# Mutating a nanobody against a SnoaL-like enzyme

An isoleucine on a strand of the target offers a binder two things at once: a nonpolar side chain to lean on and a backbone to hydrogen-bond with. Together with a neighbouring helix, this strand forms the site studied here. The target is a predicted SnoaL-like aldol condensation-catalyzing enzyme from Nonomuraea maritima, and the binder is a 112-residue nanobody.

Target sequence: MTDNKSIVQQALTALVATGDVDALAPLLRDDFVHHRPDSTSASKAEWLAAVRAALVPLAGMHVEIQHLLADGDHVVMHSRRRLPGGTAEIAVVDVWRLDDGLIAEAWEIIEPVSRAAANLTWWEPADH

Starting nanobody: EVQLVESGGGLVQAGGSLRLSCVASGITIEDALLAWYRQPPGNERDWVATIGDGFTLYADSVKGRFTVSRDNAKNTLYLQMNSLEPEDTATYYCWDLFKDIWGQGTLVTVSS

Computed backbone of the complex, before any changes:
């Protein structure tokens, strides 16, 4: 079975369990795009390069998947991640769109836990 | 509380077989993304196999020799290891990827 949730779990294995970017690449469409909340995006090649670069500083990162949900051609992952050697913790939502059994698009939203309370008043100017 | 407890390790001769078990509590193994890792003496922990929703994956070094499976009624993950080689000597761990929880490990020694 190669349903959309299964494909995302295989991507998670490549990223989190093995750190094998070469195993991740075949799960992405050639025209894959990764979106950030600041309206920037990365192509497949750019995103894979960024993932490979991040594996070193993120070695030993604790990742807990709190929800993995699928509906239609989209899979949503809600996770908590804590950096190695440090104290920073983030809440993350990743939305994956699949097309014909491959990951075609992704959106990633990251919220540092340390700033979550301040973010409740996002309409107020930052004072630092 | 989530716990994973491995068992079934031991001494086996090269060419032999062994089945490891990982009993889970605090999670439903059917819904989990689970993996086996091994740590050879004096080396880093290496990924061996993953089982998830409708798929299994294996490291190249164990493909065709090892089989990961689960018994949902017993909430237990298995690793069937066939055609064992001395290079398979390691402490074997099960890991819940979603919860980032490890078992304590079970030692497998493959003698020539």
């Amino acid at each position: 079975m190669t349903d959309n949730k299964s494909i995302v779990q295989q991507a998670l294995t490549a990223l989190v369990a093995t750190g094998d970017v070469d195993a991740l690449a075949p799960l992405l469409r050639d025209d894959f795009v990764h979106h950030r909340p600041d309206s920037t995006s990365a192509s497949k090649a750019e995103w894979l390069a960024a993932v490979r670069a991040a594996l070193v500083p993120l070695a030993g990162m604790h990742v807990e998947i709190q929800h993995l949900l699928a509906d239609g051609d989209h899979v949503v992952m809600h996770s908590r991640r804590r950096l190695p050697g440090g104290t920073a913790e983030i809440a993350v939502v990743d939305v994956w769109r699949l097309d014909d059994g491959l990951i075609a698009e992704a959106w990633e939203i990251i919220e540092p836990v340390s700033r979550a309370a301040a973010n409740l008043t996002w309409w107020e100017p930052a004072d630092h | 509380e989530v716990q994973l407890v491995e068992s079934g390790g031991g001494l086996v001769q090269a060419g032999g077989s062994l089945r490891l078990s990982c009993v889970a509590s605090g999670i439903t193994i059917e819904d989990a993304l689970l993996a086996w890792y091994r740590q050879p003496p004096g080396n880093e922990r290496d990924w061996v196999a993953t089982i998830g929703d409708g798929f299994t994956l294996y490291a190249d070094s164990v493909k065709g020799r090892f089989t990961v499976s689960r018994d949902n009624a017993k909430n237990t993950l298995y690793l069937q290891m066939n055609s064992l080689e001395p290079e398979d000597t390691a402490t074997y761990y099960c890991w819940d990827l979603f919860k980032d929880i490890w078992g304590q490990g079970t030692l497998v020694t493959v003698s020539s």

All structures and binding outcomes here are computational estimates, and none has been measured. Residues are numbered sequentially along each chain, without an antibody numbering scheme. Each design is built from, and compared with, the best one so far, called the baseline.

At the start, the nanobody's CDR2 lies along the target helix from S6 to T13, while L33 of CDR1 meets target Q9. Framework residues Y37 and W47, with W95 and L97 of CDR3, cover the helix's end at target V16, A17 and T18. Further along CDR3, F98 and D100 hydrogen-bond to the target strand running from H62 to I65.

1. Here's what L57→F is predicted to do to this binder: it lowers affinity sharply. L57 in CDR2 rests against target Q10 and T13, and with phenylalanine there the nanobody has no reliable placement. Both residues are hydrophobic, so the ring's size or shape may be the difficulty.

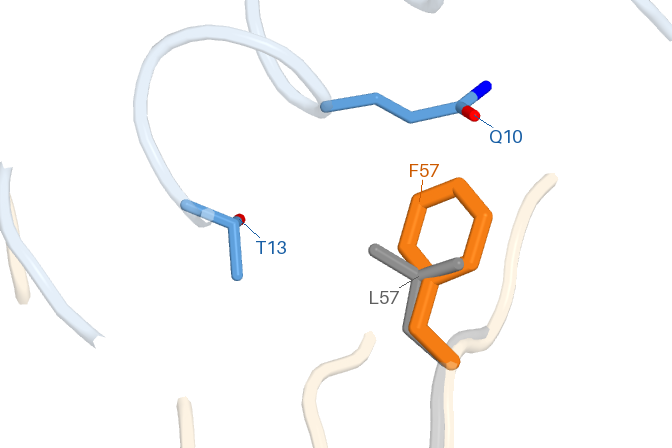
L57→F beside target Q10 and T13, with the old side chain gray, the new one orange and target residues blue. These views use one predicted model apiece and draw its polar contacts as dashes; the discussion ignores those that don't recur across predictions.

2. With L33→V, D53→Y, F55→S and L97→G, the binder is expected to bind far less strongly. Three of these mutations shorten or remove side chains that cover target S6, Q9, Q10 and V16, while the tyrosine adds bulk near target D3. No convincing complex forms. Lost packing is a plausible cause, but no single mutation can be blamed.

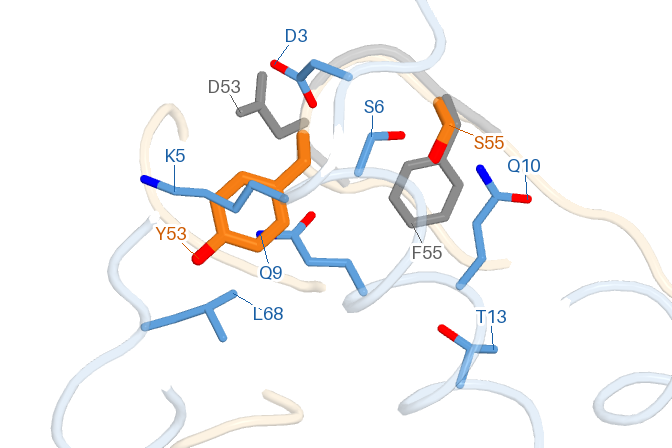
D53→Y and F55→S near target D3, S6, Q9 and Q10.

3. The predicted effect of L97→S is that binding gets much weaker. L97 lies against target V16, a pairing of two nonpolar side chains. Serine is short and polar and probably cannot cover the valine. This change alone leaves the nanobody's position uncertain.

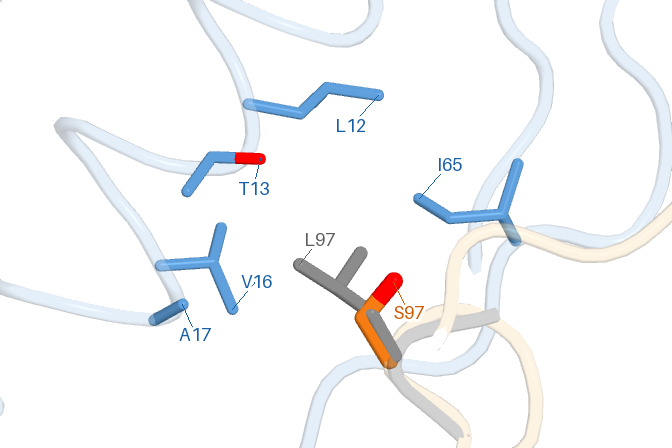
L97→S with target L12, T13, V16, A17 and I65.

4. The set L33→S, D53→S, G54→F and L57→I falls far below the baseline in the prediction. Binder G54 only grazes target S6, so a phenyl ring there might crowd the helix, and serine at 33 may give up leucine's contact with target Q9. Without a dependable structure, these possibilities cannot be separated.

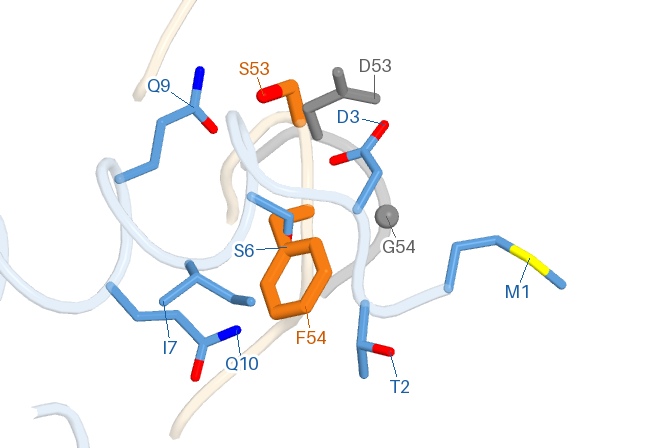
G54→F and D53→S near target D3, S6, I7 and Q9.

5. Here's what D53→S and W95→K do in the model: they raise affinity. Binder D53 sits near target D3, placing two negative charges together. Serine removes that pairing and keeps the backbone hydrogen bonds to target S6 and Q9. W95 touches target V16 and A17, whereas K95 has no steady partner. Nearby, binder L97 trades target V16 for A17, which binder W47 now also reaches. Relief of repulsion is a reasonable explanation, although neither mutation is tested alone. Both enter the baseline.

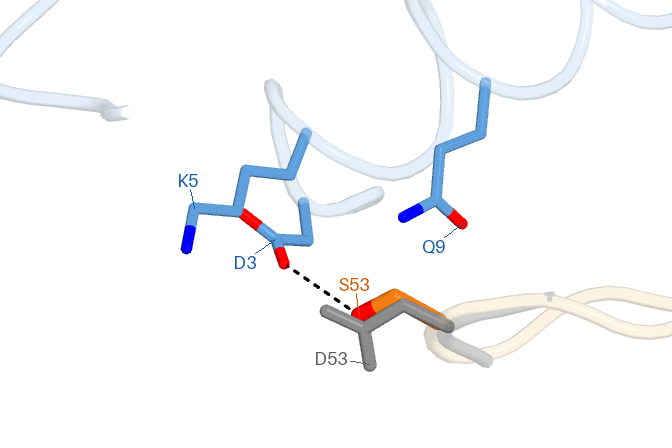
D53→S beside target D3, K5 and Q9.

6. If the binder takes A32→G, S53→D, L57→H and F98→S, it is predicted to bind much less strongly. Binder A32 has no steady contact, but L57 meets the helix and F98 lies against target Q9, I65 and L68. The design makes both contact residues more polar and restores the negative charge at 53. Any of these could explain why it finds no clear binding mode.

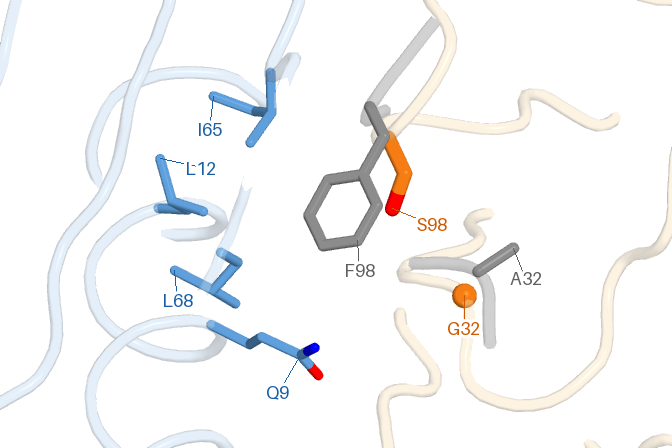
F98→S and A32→G with target Q9, L12, I65 and L68.

7. The computed effect of just L57→H and F98→S is that binding gets far weaker. These two suffice to unsettle the complex without the other mutations of design 6. Serine could in principle keep the backbone hydrogen bond to target I65, so the likelier losses are the ring's packing, leucine's fit against target Q10 and T13, or both.

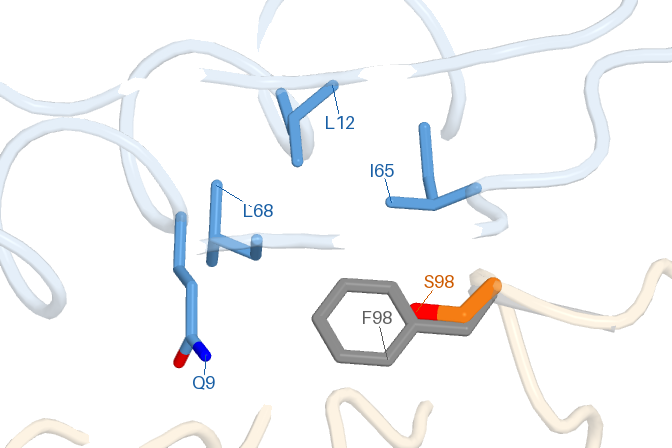
F98→S among target Q9, L12, I65 and L68.

8. Set against the baseline, L33→T with F98→Y is predicted to underperform badly. Binder L33 touches target Q9 and L12, and F98 shares Q9 while reaching I65 and L68. Each mutation brings a hydroxyl to this largely nonpolar patch, where burial without a partner could be costly. The modelled complex is too uncertain to confirm this.

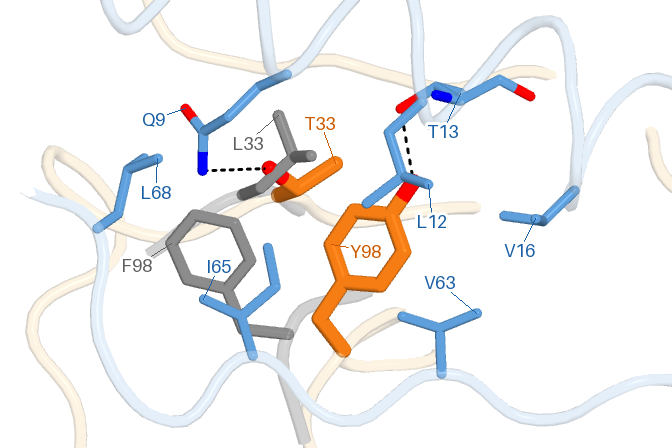
F98→Y and L33→T near target Q9, L12, I65 and L68.

9. Here's what T50→V is computed to do: it raises affinity. Valine has nearly the shape of threonine, with a methyl replacing the hydroxyl, and both sit against target T13 from this CDR2 position. The nonpolar group is probably easier to bury. Meanwhile binder Y37 loses its hydrogen bond and packing with target A17, and binder W47 leaves target T13, so the contacts alone do not explain the gain. V50 is carried forward.

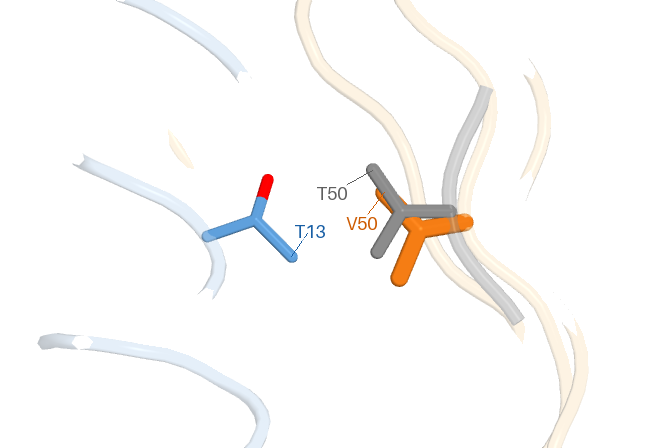
T50→V beside target T13.

10. Given L33→I, F55→L, K95→W and F98→Q, the binder is expected to hold the target far less strongly. In the baseline, F98 spans target Q9, L12, I65 and L68, and F55 covers target Q9 and Q10. Losing both rings may be why no credible complex emerges, and restoring tryptophan at 95 does not rescue the set.

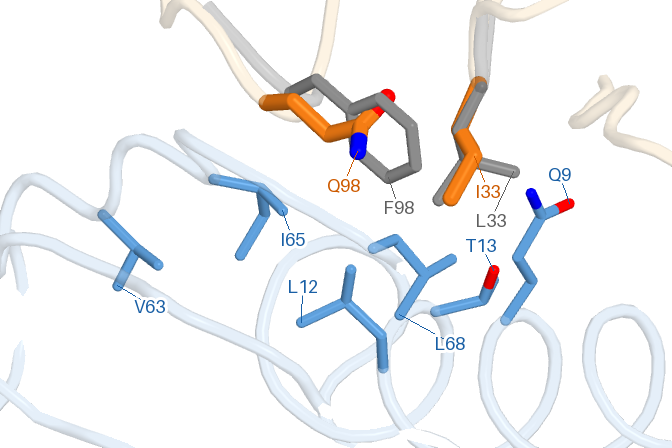
F98→Q and L33→I with target Q9, L12, I65 and L68.

11. The likely effect of V50→Q and F55→M is that modelled binding gets much weaker. Glutamine puts a longer, polar side chain where valine meets target T13, and methionine replaces a flat ring over target Q9 and Q10 with a flexible chain. The nanobody no longer docks reliably. This fits a preference for a small nonpolar residue at 50, though methionine could equally be responsible.

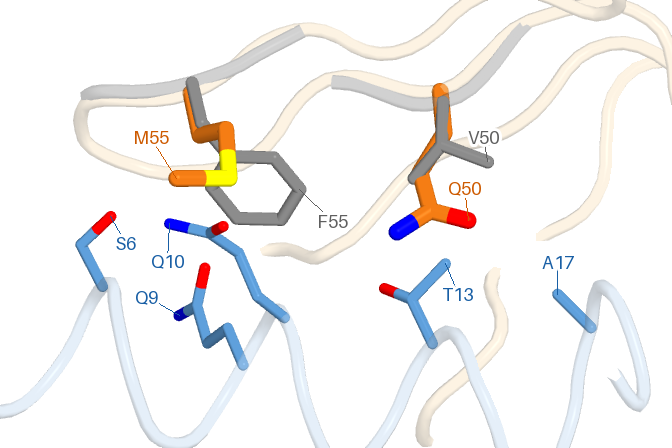
F55→M and V50→Q near target Q9, Q10 and T13.

12. The combination L33→H, L57→H, F98→N and K99→T trails the baseline by a wide predicted margin. By now binder L57 only brushes target T13 and T18, as K99 does target E64. Suspicion therefore falls more on the polar replacements for L33 and F98, which both contact target L12, but there is no trustworthy structure to check.

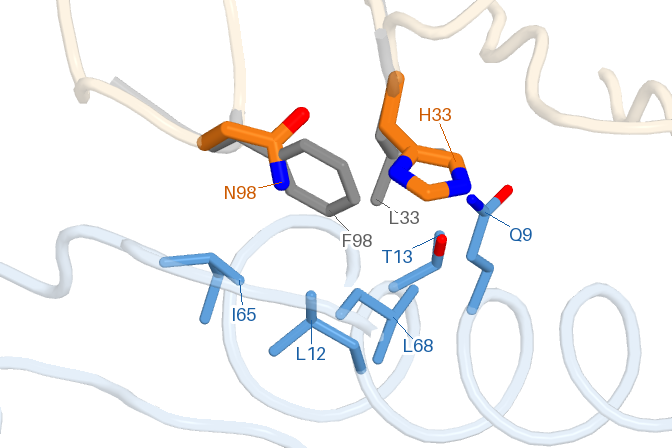
F98→N and L33→H among target Q9, L12, I65 and L68.

13. Here's what L33→N, V50→N, F55→Y and D100→L are predicted to do: they lower affinity greatly. Two amides replace nonpolar side chains facing target L12 and T13, the ring at 55 gains a hydroxyl, and leucine cannot make aspartate's side-chain hydrogen bond to target H62. The binding mode is unresolved, and several changes may contribute.

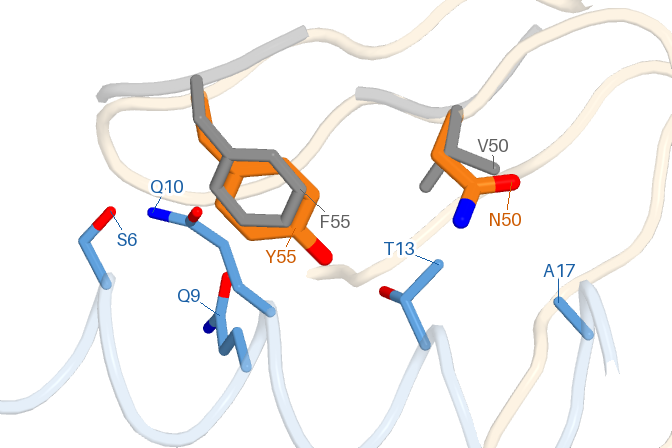
F55→Y and V50→N beside target Q9, Q10 and T13.

14. If the binder receives L33→F alone, it is expected to bind much less strongly. Leucine fits against target Q9 and L12, while the phenylalanine design has no well-defined position on the target. The larger ring may be hard to accommodate among the binder residues that currently surround it.

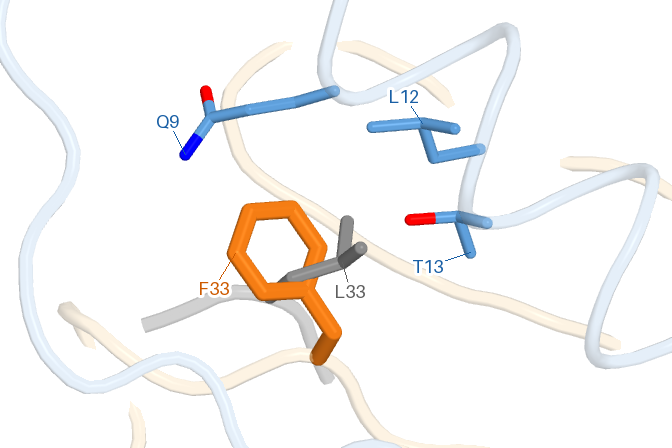
L33→F with target Q9, L12 and T13.

15. The predicted effect of L33→Y and F55→S is that binding gets far weaker. Both original residues touch target Q9. One grows into a large ring, as in design 14, and the other loses its ring. The complex is again uncertain, perhaps through poor fit at 33, lost cover at 55, or both.

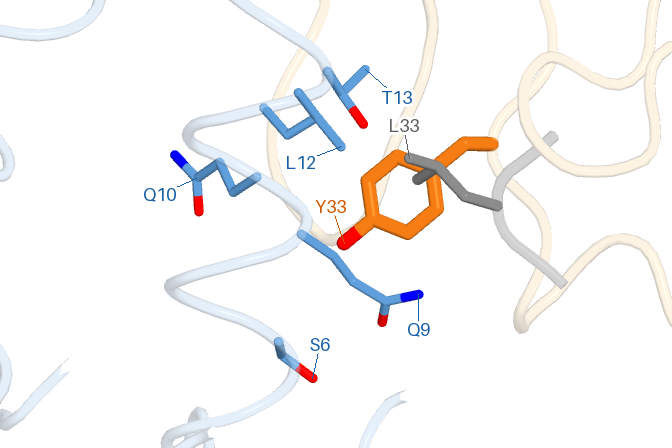
L33→Y near target Q9, Q10, L12 and T13.

16. Compared with the baseline, the set D31→E, A32→G, L33→F and L57→I is predicted to outperform it. F33 keeps leucine's contacts with target Q9 and L12 and adds T13, V16 and I65, bridging helix and strand. Binder I57 and F55 settle against target T13, L97 regains target V16, and K99 meets target E64. In exchange, binder V50 leaves target T13 and F98 leaves target Q9 and L12. Since L33→F alone does poorly on the same baseline, at least one companion mutation matters. Neither E31 nor G32 steadily touches the target, but glycine may let CDR1 adjust around the ring, or isoleucine may reshape the packing nearby. All four are kept.

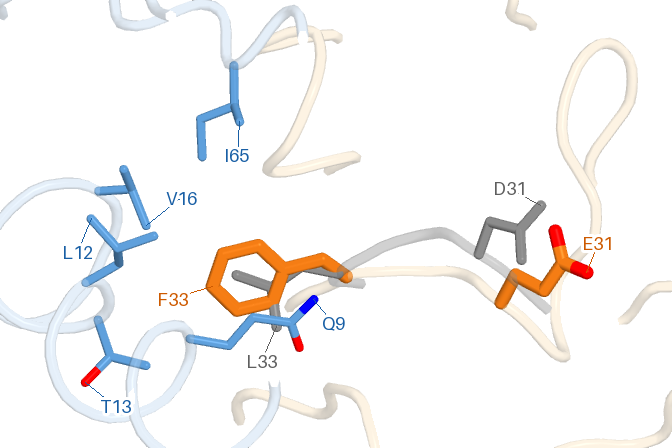
L33→F and D31→E with target Q9, L12, T13, V16 and I65.

17. Here's what F55→N and D100→N do to computed affinity: they lower it steeply. Binder F55 now covers target Q9, Q10 and T13, a surface that a small amide is unlikely to match. D100 hydrogen-bonds to target H62, which asparagine might also do, though without the charge. No firm placement results, and the two effects remain entangled.

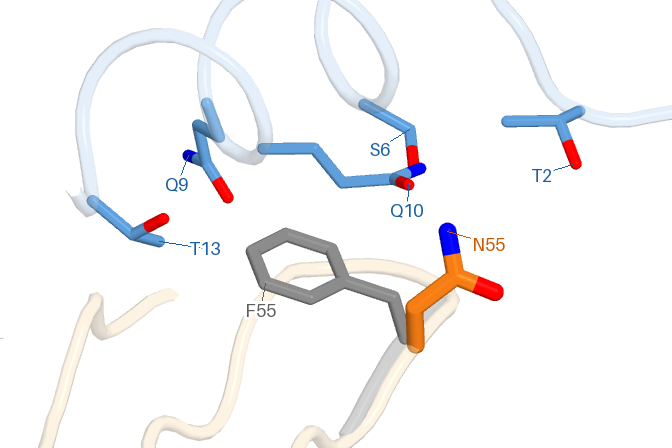
F55→N beside target S6, Q9, Q10 and T13.

18. With F33→M, L97→Y, F98→L and D100→R, the binder is predicted to bind far less strongly. It adopts a different position, with Y97 on target D22 and A23, L98 on target A14 and R100 on target T18, while M33 merely skims the surface. The hydrogen bonds to target H62 and I65 are gone, and the new contacts apparently do not make up for leaving the strand.

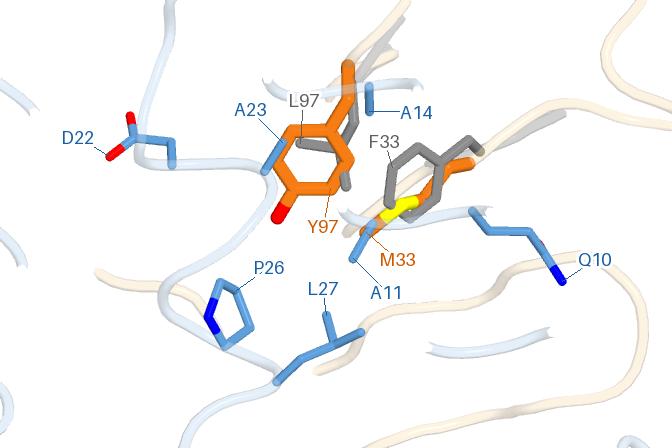
F33→M and L97→Y near target A14, D22, A23 and L27.

Design 16 is the best overall and is predicted to bind far better than the starting nanobody. It carries D31→E, A32→G, L33→F, T50→V, D53→S, L57→I and W95→K, and its interface is modelled with confidence.

Final nanobody: EVQLVESGGGLVQAGGSLRLSCVASGITIEEGFLAWYRQPPGNERDWVAVIGSGFTIYADSVKGRFTVSRDNAKNTLYLQMNSLEPEDTATYYCKDLFKDIWGQGTLVTVSS

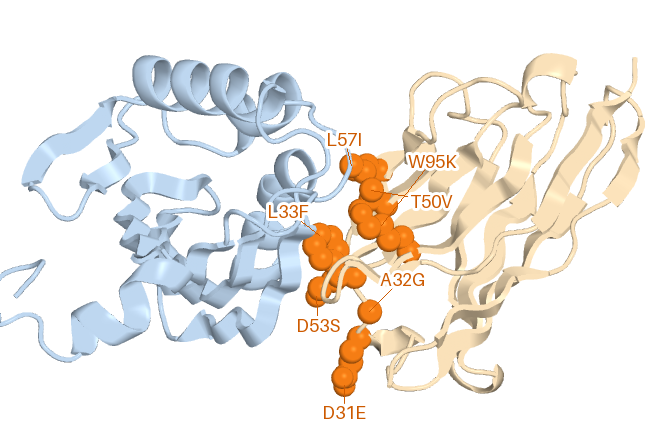
The whole final complex, with the target pale blue, the binder pale orange and side chains that differ from the start as orange spheres.

The predictions favor a binder that covers the target's helix and strand with fitted hydrophobic side chains. Binder F33 spans the two, F55 and I57 lie along the helix, L97 covers target V16 and A17, and F98 holds target I65 through both packing and a backbone hydrogen bond. Phenylalanine at 33 is favored only in the company of E31, G32 and I57, so these are best transferred together. At 50, valine is preferred to threonine, at least while leucine occupies 33.

At the edges, the predictions favor polar residues matched to their neighbours: neutral S53 near target D3, with its backbone bonded to target S6 and Q9, K99 in a salt bridge with target E64, and D100 hydrogen-bonded to target H62. They argue most directly against serine at 97 and phenylalanine at 57. On the less direct evidence of combined mutations, they also discourage a negative charge at 53 and smaller or more polar residues at 33, 55 and 98.